User: What is the target, and where is the site?

Expert: It is an ArsR-type helix-turn-helix protein from Nitrososphaera, possibly just one domain. The site is mostly helical, with nonpolar patches among charged residues.

User: The target sequence is: MKGTLDSITASSKWIEQTLSSKVRIRILVFLAANRGRAFSRYKISSATNVSAKEVSKHMKILVEAKLVKTVSGGVMLYSFDEGELALLFAEFLRRCVS
The starting nanobody is: QVQLAETGGGLVQPGGARTLSCAASESISRMLVMGWYRQAPGKPRELVAEILHSGLTKYGDSLKGRFTISRDNAANTVNLQMNNLAPEDTALYYCNANENIFPDQGNYWGQGTQVTVSS

The two are predicted to dock like this:
């Protein structure tokens, strides 16, 4: 029988890569709670108590996962993504807090 | 900001049906939740129905089965079909839209439409 672990790993890869860090989840929730607004890594750093260097690492992962988008304007800004996946995730978060 | 306009209220006889409609001034596709609330005289506002952007619905405890919420993204409306109406359903019905993961933030409200079920 093909291993159950192989099936779980393939099915959960996105989740494990995206949601395995408490710090990254804290940043993601901050952005989700401020949908429609864009923030520099320094603003995210101060709002979440995460160094700007670490914020940059987490942003790269979240942008690749399509939960966060970049916004151009002289300085790199980040916003919660407006795509279908991000919107479903925000809906999930709302269900968790209500 | 988003403005919500309710239509479809009025007088209805007991056992009757009515469809309320809520038109939004901006696209409803960005809202996490759209819903209907009602307030009868002397009572607090209560949930009637809500629909998530995914299509998942939730109804007030005593209303399930008689009322159906639906959304039409193309028409930019959220509708409430009310069947088998009774005098206790008499209330001012409000459309609500919410864009936030925290339910007590980011709410937009319509002005309300009166539904009156004659005794």
């Amino acid at each position: 029988m093909k291993g159950t672990l192989d099936s779980i790993t393939a099915s959960s890869k996105w989740i494990e890569q995206t949601l395995s860090s408490k710090v990254r989840i804290r940043i993601l929730v901050f952005l989700a709670a401020n949908r429609g607004r864009a923030f520099s890594r320094y603003k995210i750093s101060s709002a979440t108590n995460v160094s700007a260097k670490e914020v940059s690492k987490h942003m790269k992962i979240l942008v690749e996962a399509k939960l966060v988008k970049t916004v151009s304007g002289g300085v790199m800004l980040y916003s919660f993504d407006e795509g279908e996946l991000a919107l479903l995730f925000a809906e999930f978060l709302r269900r968790c807090v209500s | 900001q988003v403005q919500l306009a309710e239509t479809g209220g009025g007088l209805v006889q007991p056992g009757g049906a009515r469809t309320l409609s809520c038109a939004a001034s901006e696209s409803i596709s960005r809202m996490l939740v759209m819903g209907w609330y009602r307030q009868a005289p002397g009572k607090p506002r209560e949930l009637v129905a809500e629909i998530l952007h995914s299509g998942l619905t939730k109804y007030g405890d005593s209303l399930k089965g008689r009322f159906t919420i639906s959304r039409d993204n193309a028409a930019n409306t959220v509708n409430l079909q009310m069947n088998n109406l009774a005098p206790e359903d008499t209330a001012l019905y409000y459309c609500n839209a919410n864009e936030n993961i925290f339910p007590d933030q980011g709410n937009y409200w319509g002005q309300g439409t009166q539904v009156t079920v004659s005794s």
Numbering is sequential along each chain. What are the answers based on?

Expert: Every structure and outcome is computed, with no lab measurement behind it.

User: Rate S54Y/P103Q as positive, negative or null for affinity.

Expert: Strongly negative, by prediction. Binder S54 in CDR2 hydrogen-bonds to target E91, and P103 in CDR3 rests against target R94. Tyrosine may crowd the former contact while glutamine loosens the loop, but the candidate has no reliable pose to check.

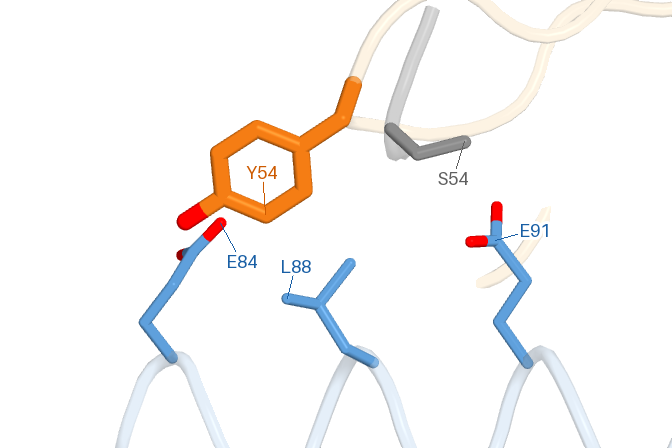
S54Y overlaid on the earlier pose near E84, L88 and E91, with the old side chain gray, the new orange and target residues blue. These views use one predicted model apiece and draw its polar contacts as dashes; a bond that most other predictions lack is treated as absent in the text.

User: Does R30K/I101D/F102L push affinity up or down?

Expert: Far down in the prediction, with docking uncertain. Binder I101 sits against target A32, A33, A90, L93 and R94, a largely nonpolar patch where aspartate is probably costly. The substitutions also disturb R30's salt bridge to target E82 and F102's packing on target A33 and V97.

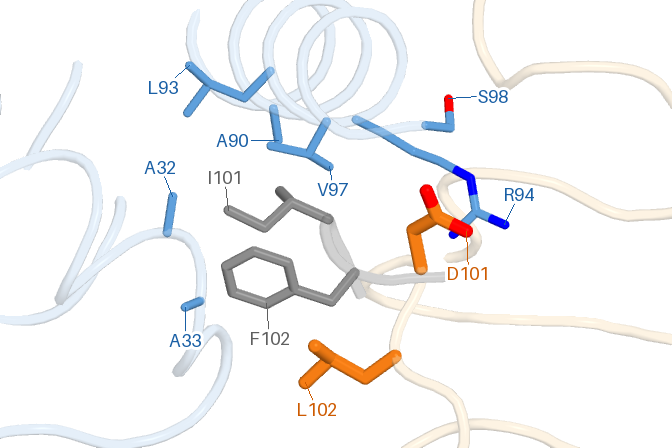
I101D and F102L overlaid on the earlier pose near target A33, L93 and V97.

User: Rank L52Y/S54F/I101P against the current lead.

Expert: The lead is predicted to bind much more strongly, and the candidate finds no dependable placement. Binder L52 normally lies against target E91 and R95. Phenylalanine removes S54's hydroxyl and proline constrains CDR3, so several causes are plausible.

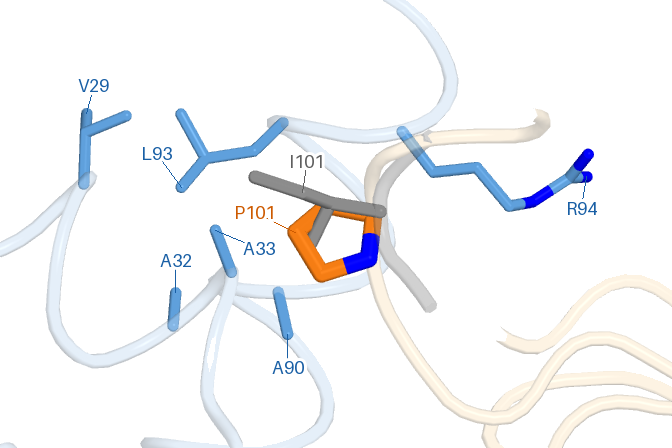
I101P beside target A32, A90 and L93.

User: How does R30K/P103N rate?

Expert: Negative, the prediction suggests, with the pose unresolved. Lysine keeps the charge that CDR1's R30 offers target E82, but has less reach, while asparagine lacks the ring resting on target R94. Either could matter.

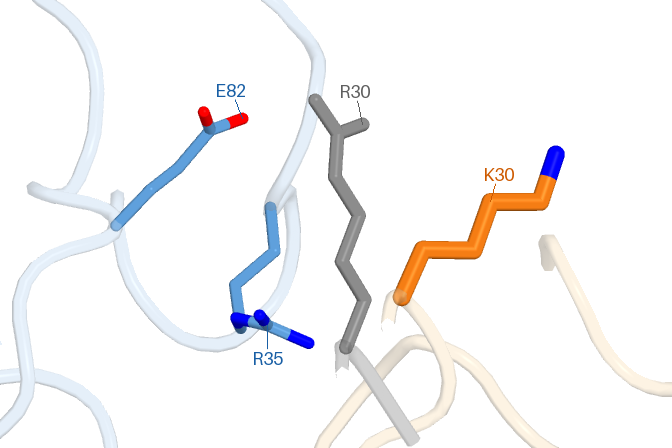
R30K near target R35 and E82.

User: Would L32M/L52I raise or lower affinity?

Expert: Lower it sharply, as modelled, leaving no trustworthy pose. Binder L32 touches target R35 and A90, and L52 touches target E91 and R95. Both replacements stay hydrophobic, so the old contacts hardly explain a loss this large.

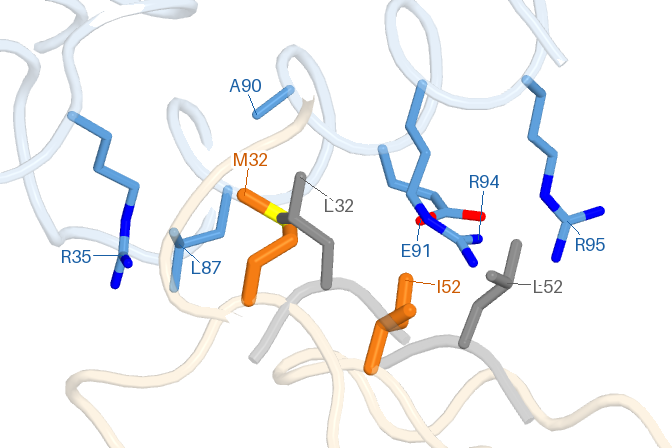
L32M and L52I near target R35, A90, E91 and R95.

User: Which binds more strongly, R30S/H53R/N100K or the lead?

Expert: The lead is expected to, by a wide margin. Serine cannot preserve the salt bridge to target E82. Binder H53 packs against target L87, and N100 makes a backbone hydrogen bond with target R94, where lysine might be repelled. With no convincing pose, these remain guesses.

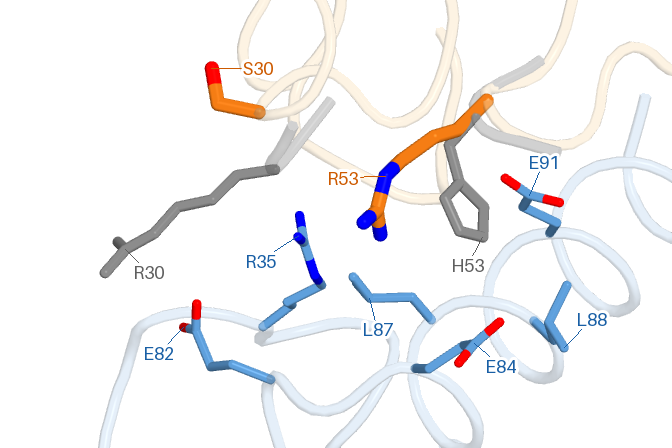
H53R and R30S near target R35, E82 and L87.

User: What is the rating for L52F/E99R?

Expert: Positive, by prediction, so this becomes the current lead. Binder F52 keeps the packing on target E91 and R95. In CDR3, R99 keeps the backbone bond to target R35 despite their like charges. Binder H53 gains a hydrogen bond to target E84, while N98 loses touch with target R94. Neither substitution can claim the gain alone.

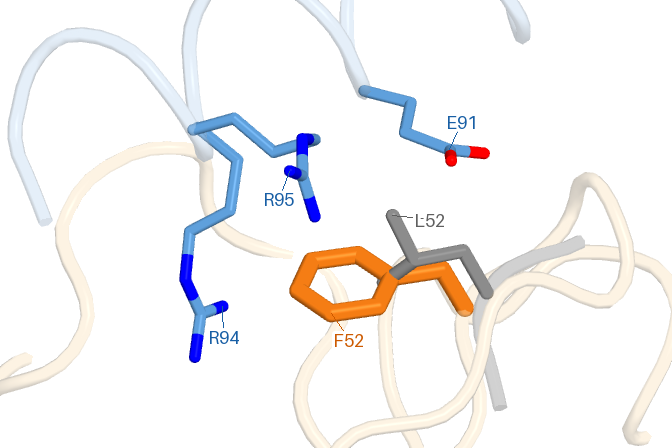
L52F beside target E91, R94 and R95.

User: Up or down for V33W/I101V?

Expert: Well down, as computed, with no settled pose. Binder V33 lies against target R94, where tryptophan may be too bulky, and valine at 101 may underfill the nonpolar patch.

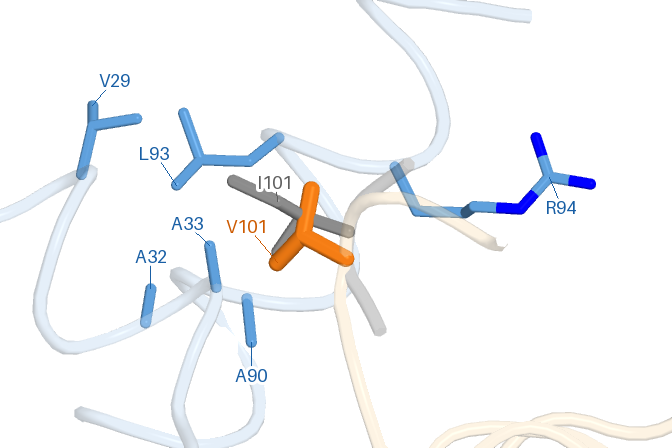
I101V among target A32, A33, A90 and L93.

User: Rank R30E/S54K/L56E against the lead.

Expert: The lead is far stronger in the prediction, and the candidate's placement is uncertain. Glutamate at binder 30 could repel target E82, lysine replaces the serine bonded to target E91, and binder L56, which packs on target R95, becomes charged.

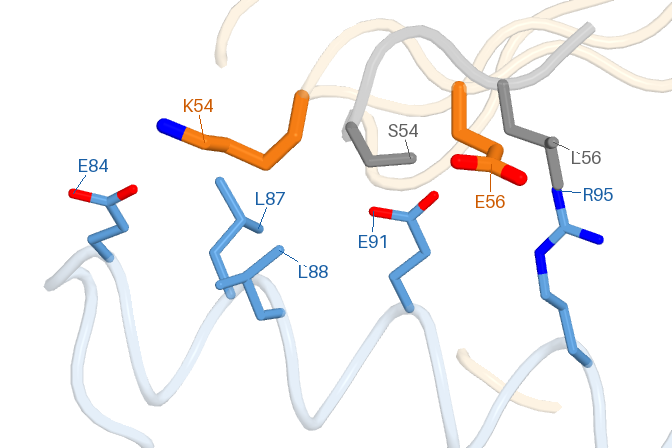
S54K and L56E near target E91 and R95.

User: Rate F52A/H53Y/R99E.

Expert: Positive, the modelling indicates, making it the new lead. Binder Y53 gives up histidine's bond to target E84 but covers target L87 and L88, keeping the backbone bond to E91. Binder A52 still touches target E91, although both it and L56 lose target R95. Binder E99 removes the like-charge pairing, and N98 regains target R94. The ring may suit those leucines, but its contribution is not isolated.

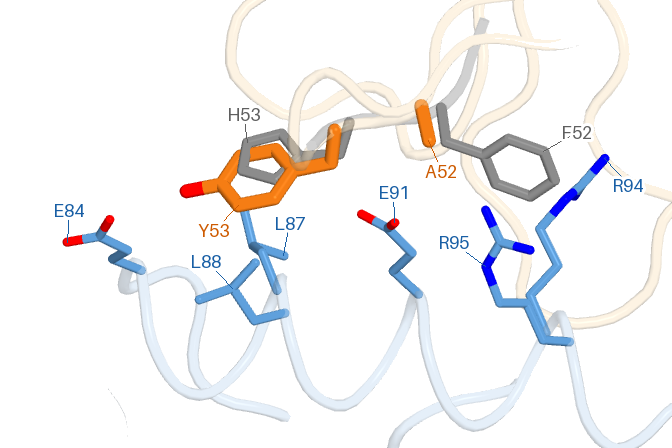
H53Y and F52A near target L87, L88 and E91.

User: Which way does Y53Q/N98W/F102L move affinity?

Expert: Steeply down, by prediction. Binder Q53 loses target L88 and the E91 bond, L102 loses target A33, and W98 touches target R94 and S98 without asparagine's hydrogen bond. The pose shifts, breaking the bonds from binder S54 to target E91 and from R30 to target R35. Smaller side chains at 53 and 102 may anchor it less well.

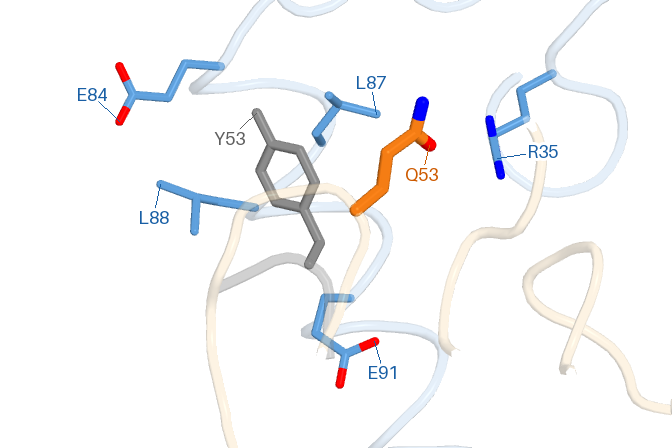
Y53Q near target L87, L88 and E91.

User: Which is stronger, E99R/F102Y or the lead?

Expert: The candidate is predicted to be, and it takes over. Binder Y102 keeps the packing on target A33 and V97. R99 keeps its backbone bond but again brings positive charge near target R35, and binder N98 loses its hydrogen bond to target R94. These contacts don't explain the gain.

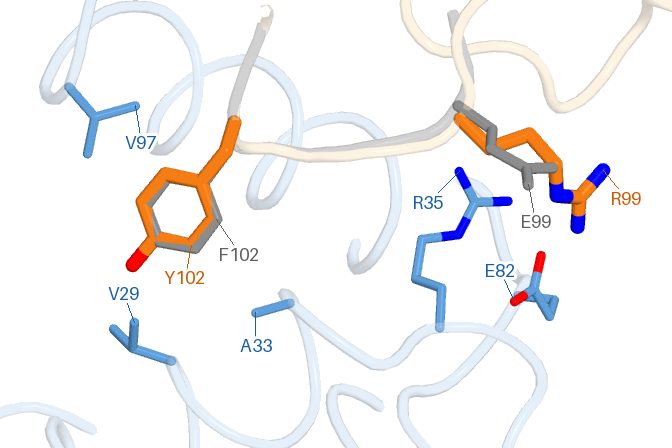
F102Y and E99R near target A33, R35 and V97.

User: Positive, negative or null for N98F/P103A?

Expert: Very negative, as modelled. Binder F98 still touches target R94, but A103 makes no lasting contact. Binder N100 loses its backbone bond to R94, and R30 loses its hold on target L87 and the E82 backbone. Proline may help keep CDR3 in shape.

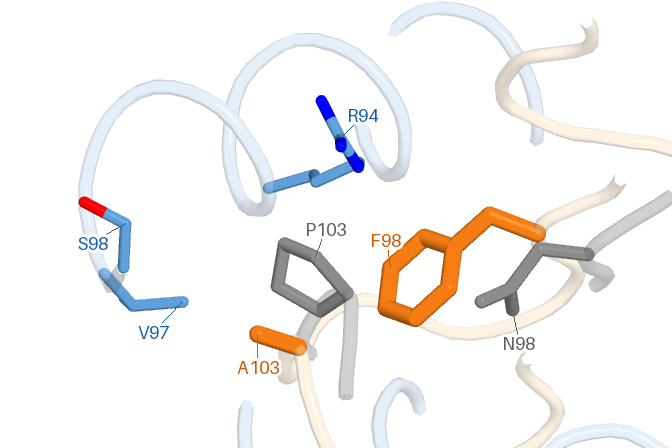
N98F and P103A near target R94, V97 and S98.

User: Does L32I/Y53R/I101V send affinity up or down?

Expert: A long way down, by prediction. Binder R53 forms a salt bridge with target E84 but loses L88 and the E91 bond. Binder V101 loses target A33 and R94, and N100's backbone bond disappears. Binder I32 adds contacts with target E91 and R94, and R30 pairs with target E82, but these apparently cannot compensate.

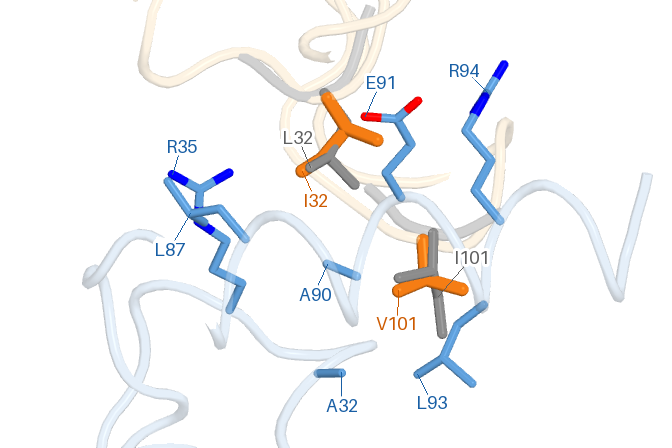
I101V and L32I near target A32, A90, L93 and R94.

User: Rank A52G/I101L against the lead.

Expert: The lead is expected to bind more strongly. Binder G52 only grazes target E91, and L101 loses target A90. Both changes thin the packing, which may account for the drop.

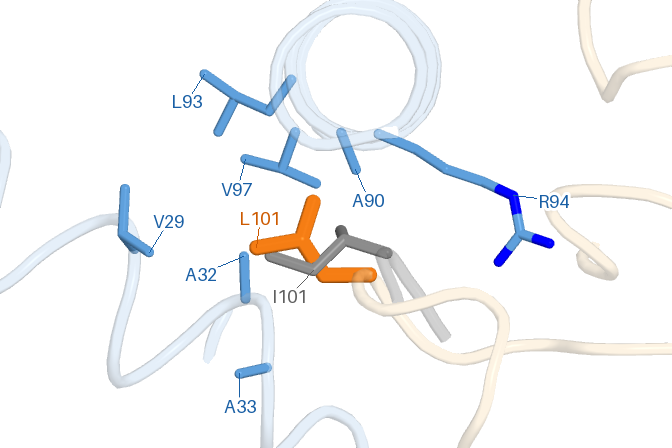
I101L among target A32, A33, A90 and L93.

User: How would you rate N98E/I101M?

Expert: Negative, by prediction. Binder E98 and E50 gain salt bridges to target R94, but M101 loses target A32 and A90. Binder N100 and P103 let go of R94, and Y102 of target V97. The loop's fit seems to count for more than the added charge pairs.

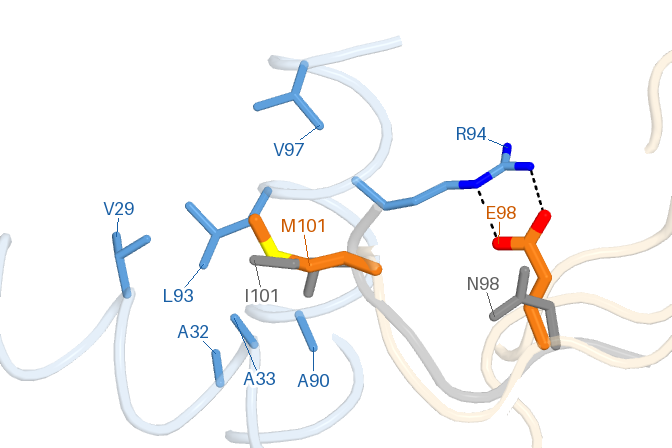
I101M and N98E near target A32, A90 and R94.

User: Which design is best overall?

Expert: The one carrying L52A/H53Y/E99R/F102Y, with a confidently modelled interface and much stronger predicted binding than the start.
Its sequence is: QVQLAETGGGLVQPGGARTLSCAASESISRMLVMGWYRQAPGKPRELVAEIAYSGLTKYGDSLKGRFTISRDNAANTVNLQMNNLAPEDTALYYCNANRNIYPDQGNYWGQGTQVTVSS

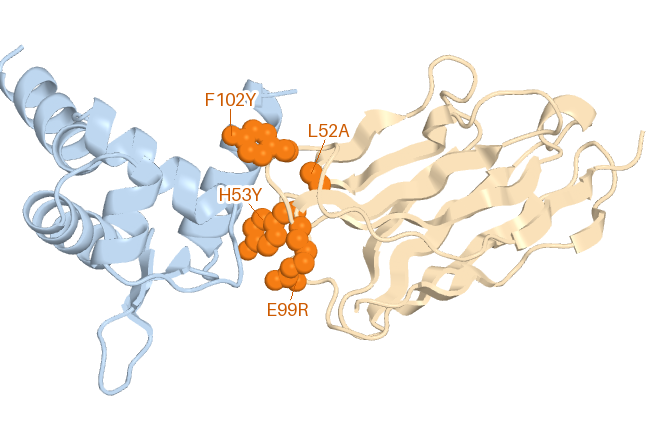
The final complex, with the target pale blue, the binder pale orange and side chains that differ from the start as orange spheres.

User: What does this target want from a binder?

Expert: The predictions favor isoleucine at binder 101 against target A32, A33, A90, L93 and R94, with an aromatic at 102 over target A33 and V97. They favor tyrosine at binder 53 across target L87 and L88, serine at 54 bonding to target E91, and arginine at 30 beside target E82. Binder L32 covers target A90, while V33, N98, N100 and P103 surround target R94.

Binder 52 accepts alanine or phenylalanine, and 99 keeps its backbone bond with either charge. Since substitutions always come in groups, individual preferences remain inferences. The predictions argue against replacing I101 or P103, enlarging S54, or trading close packing and backbone bonds for extra salt bridges.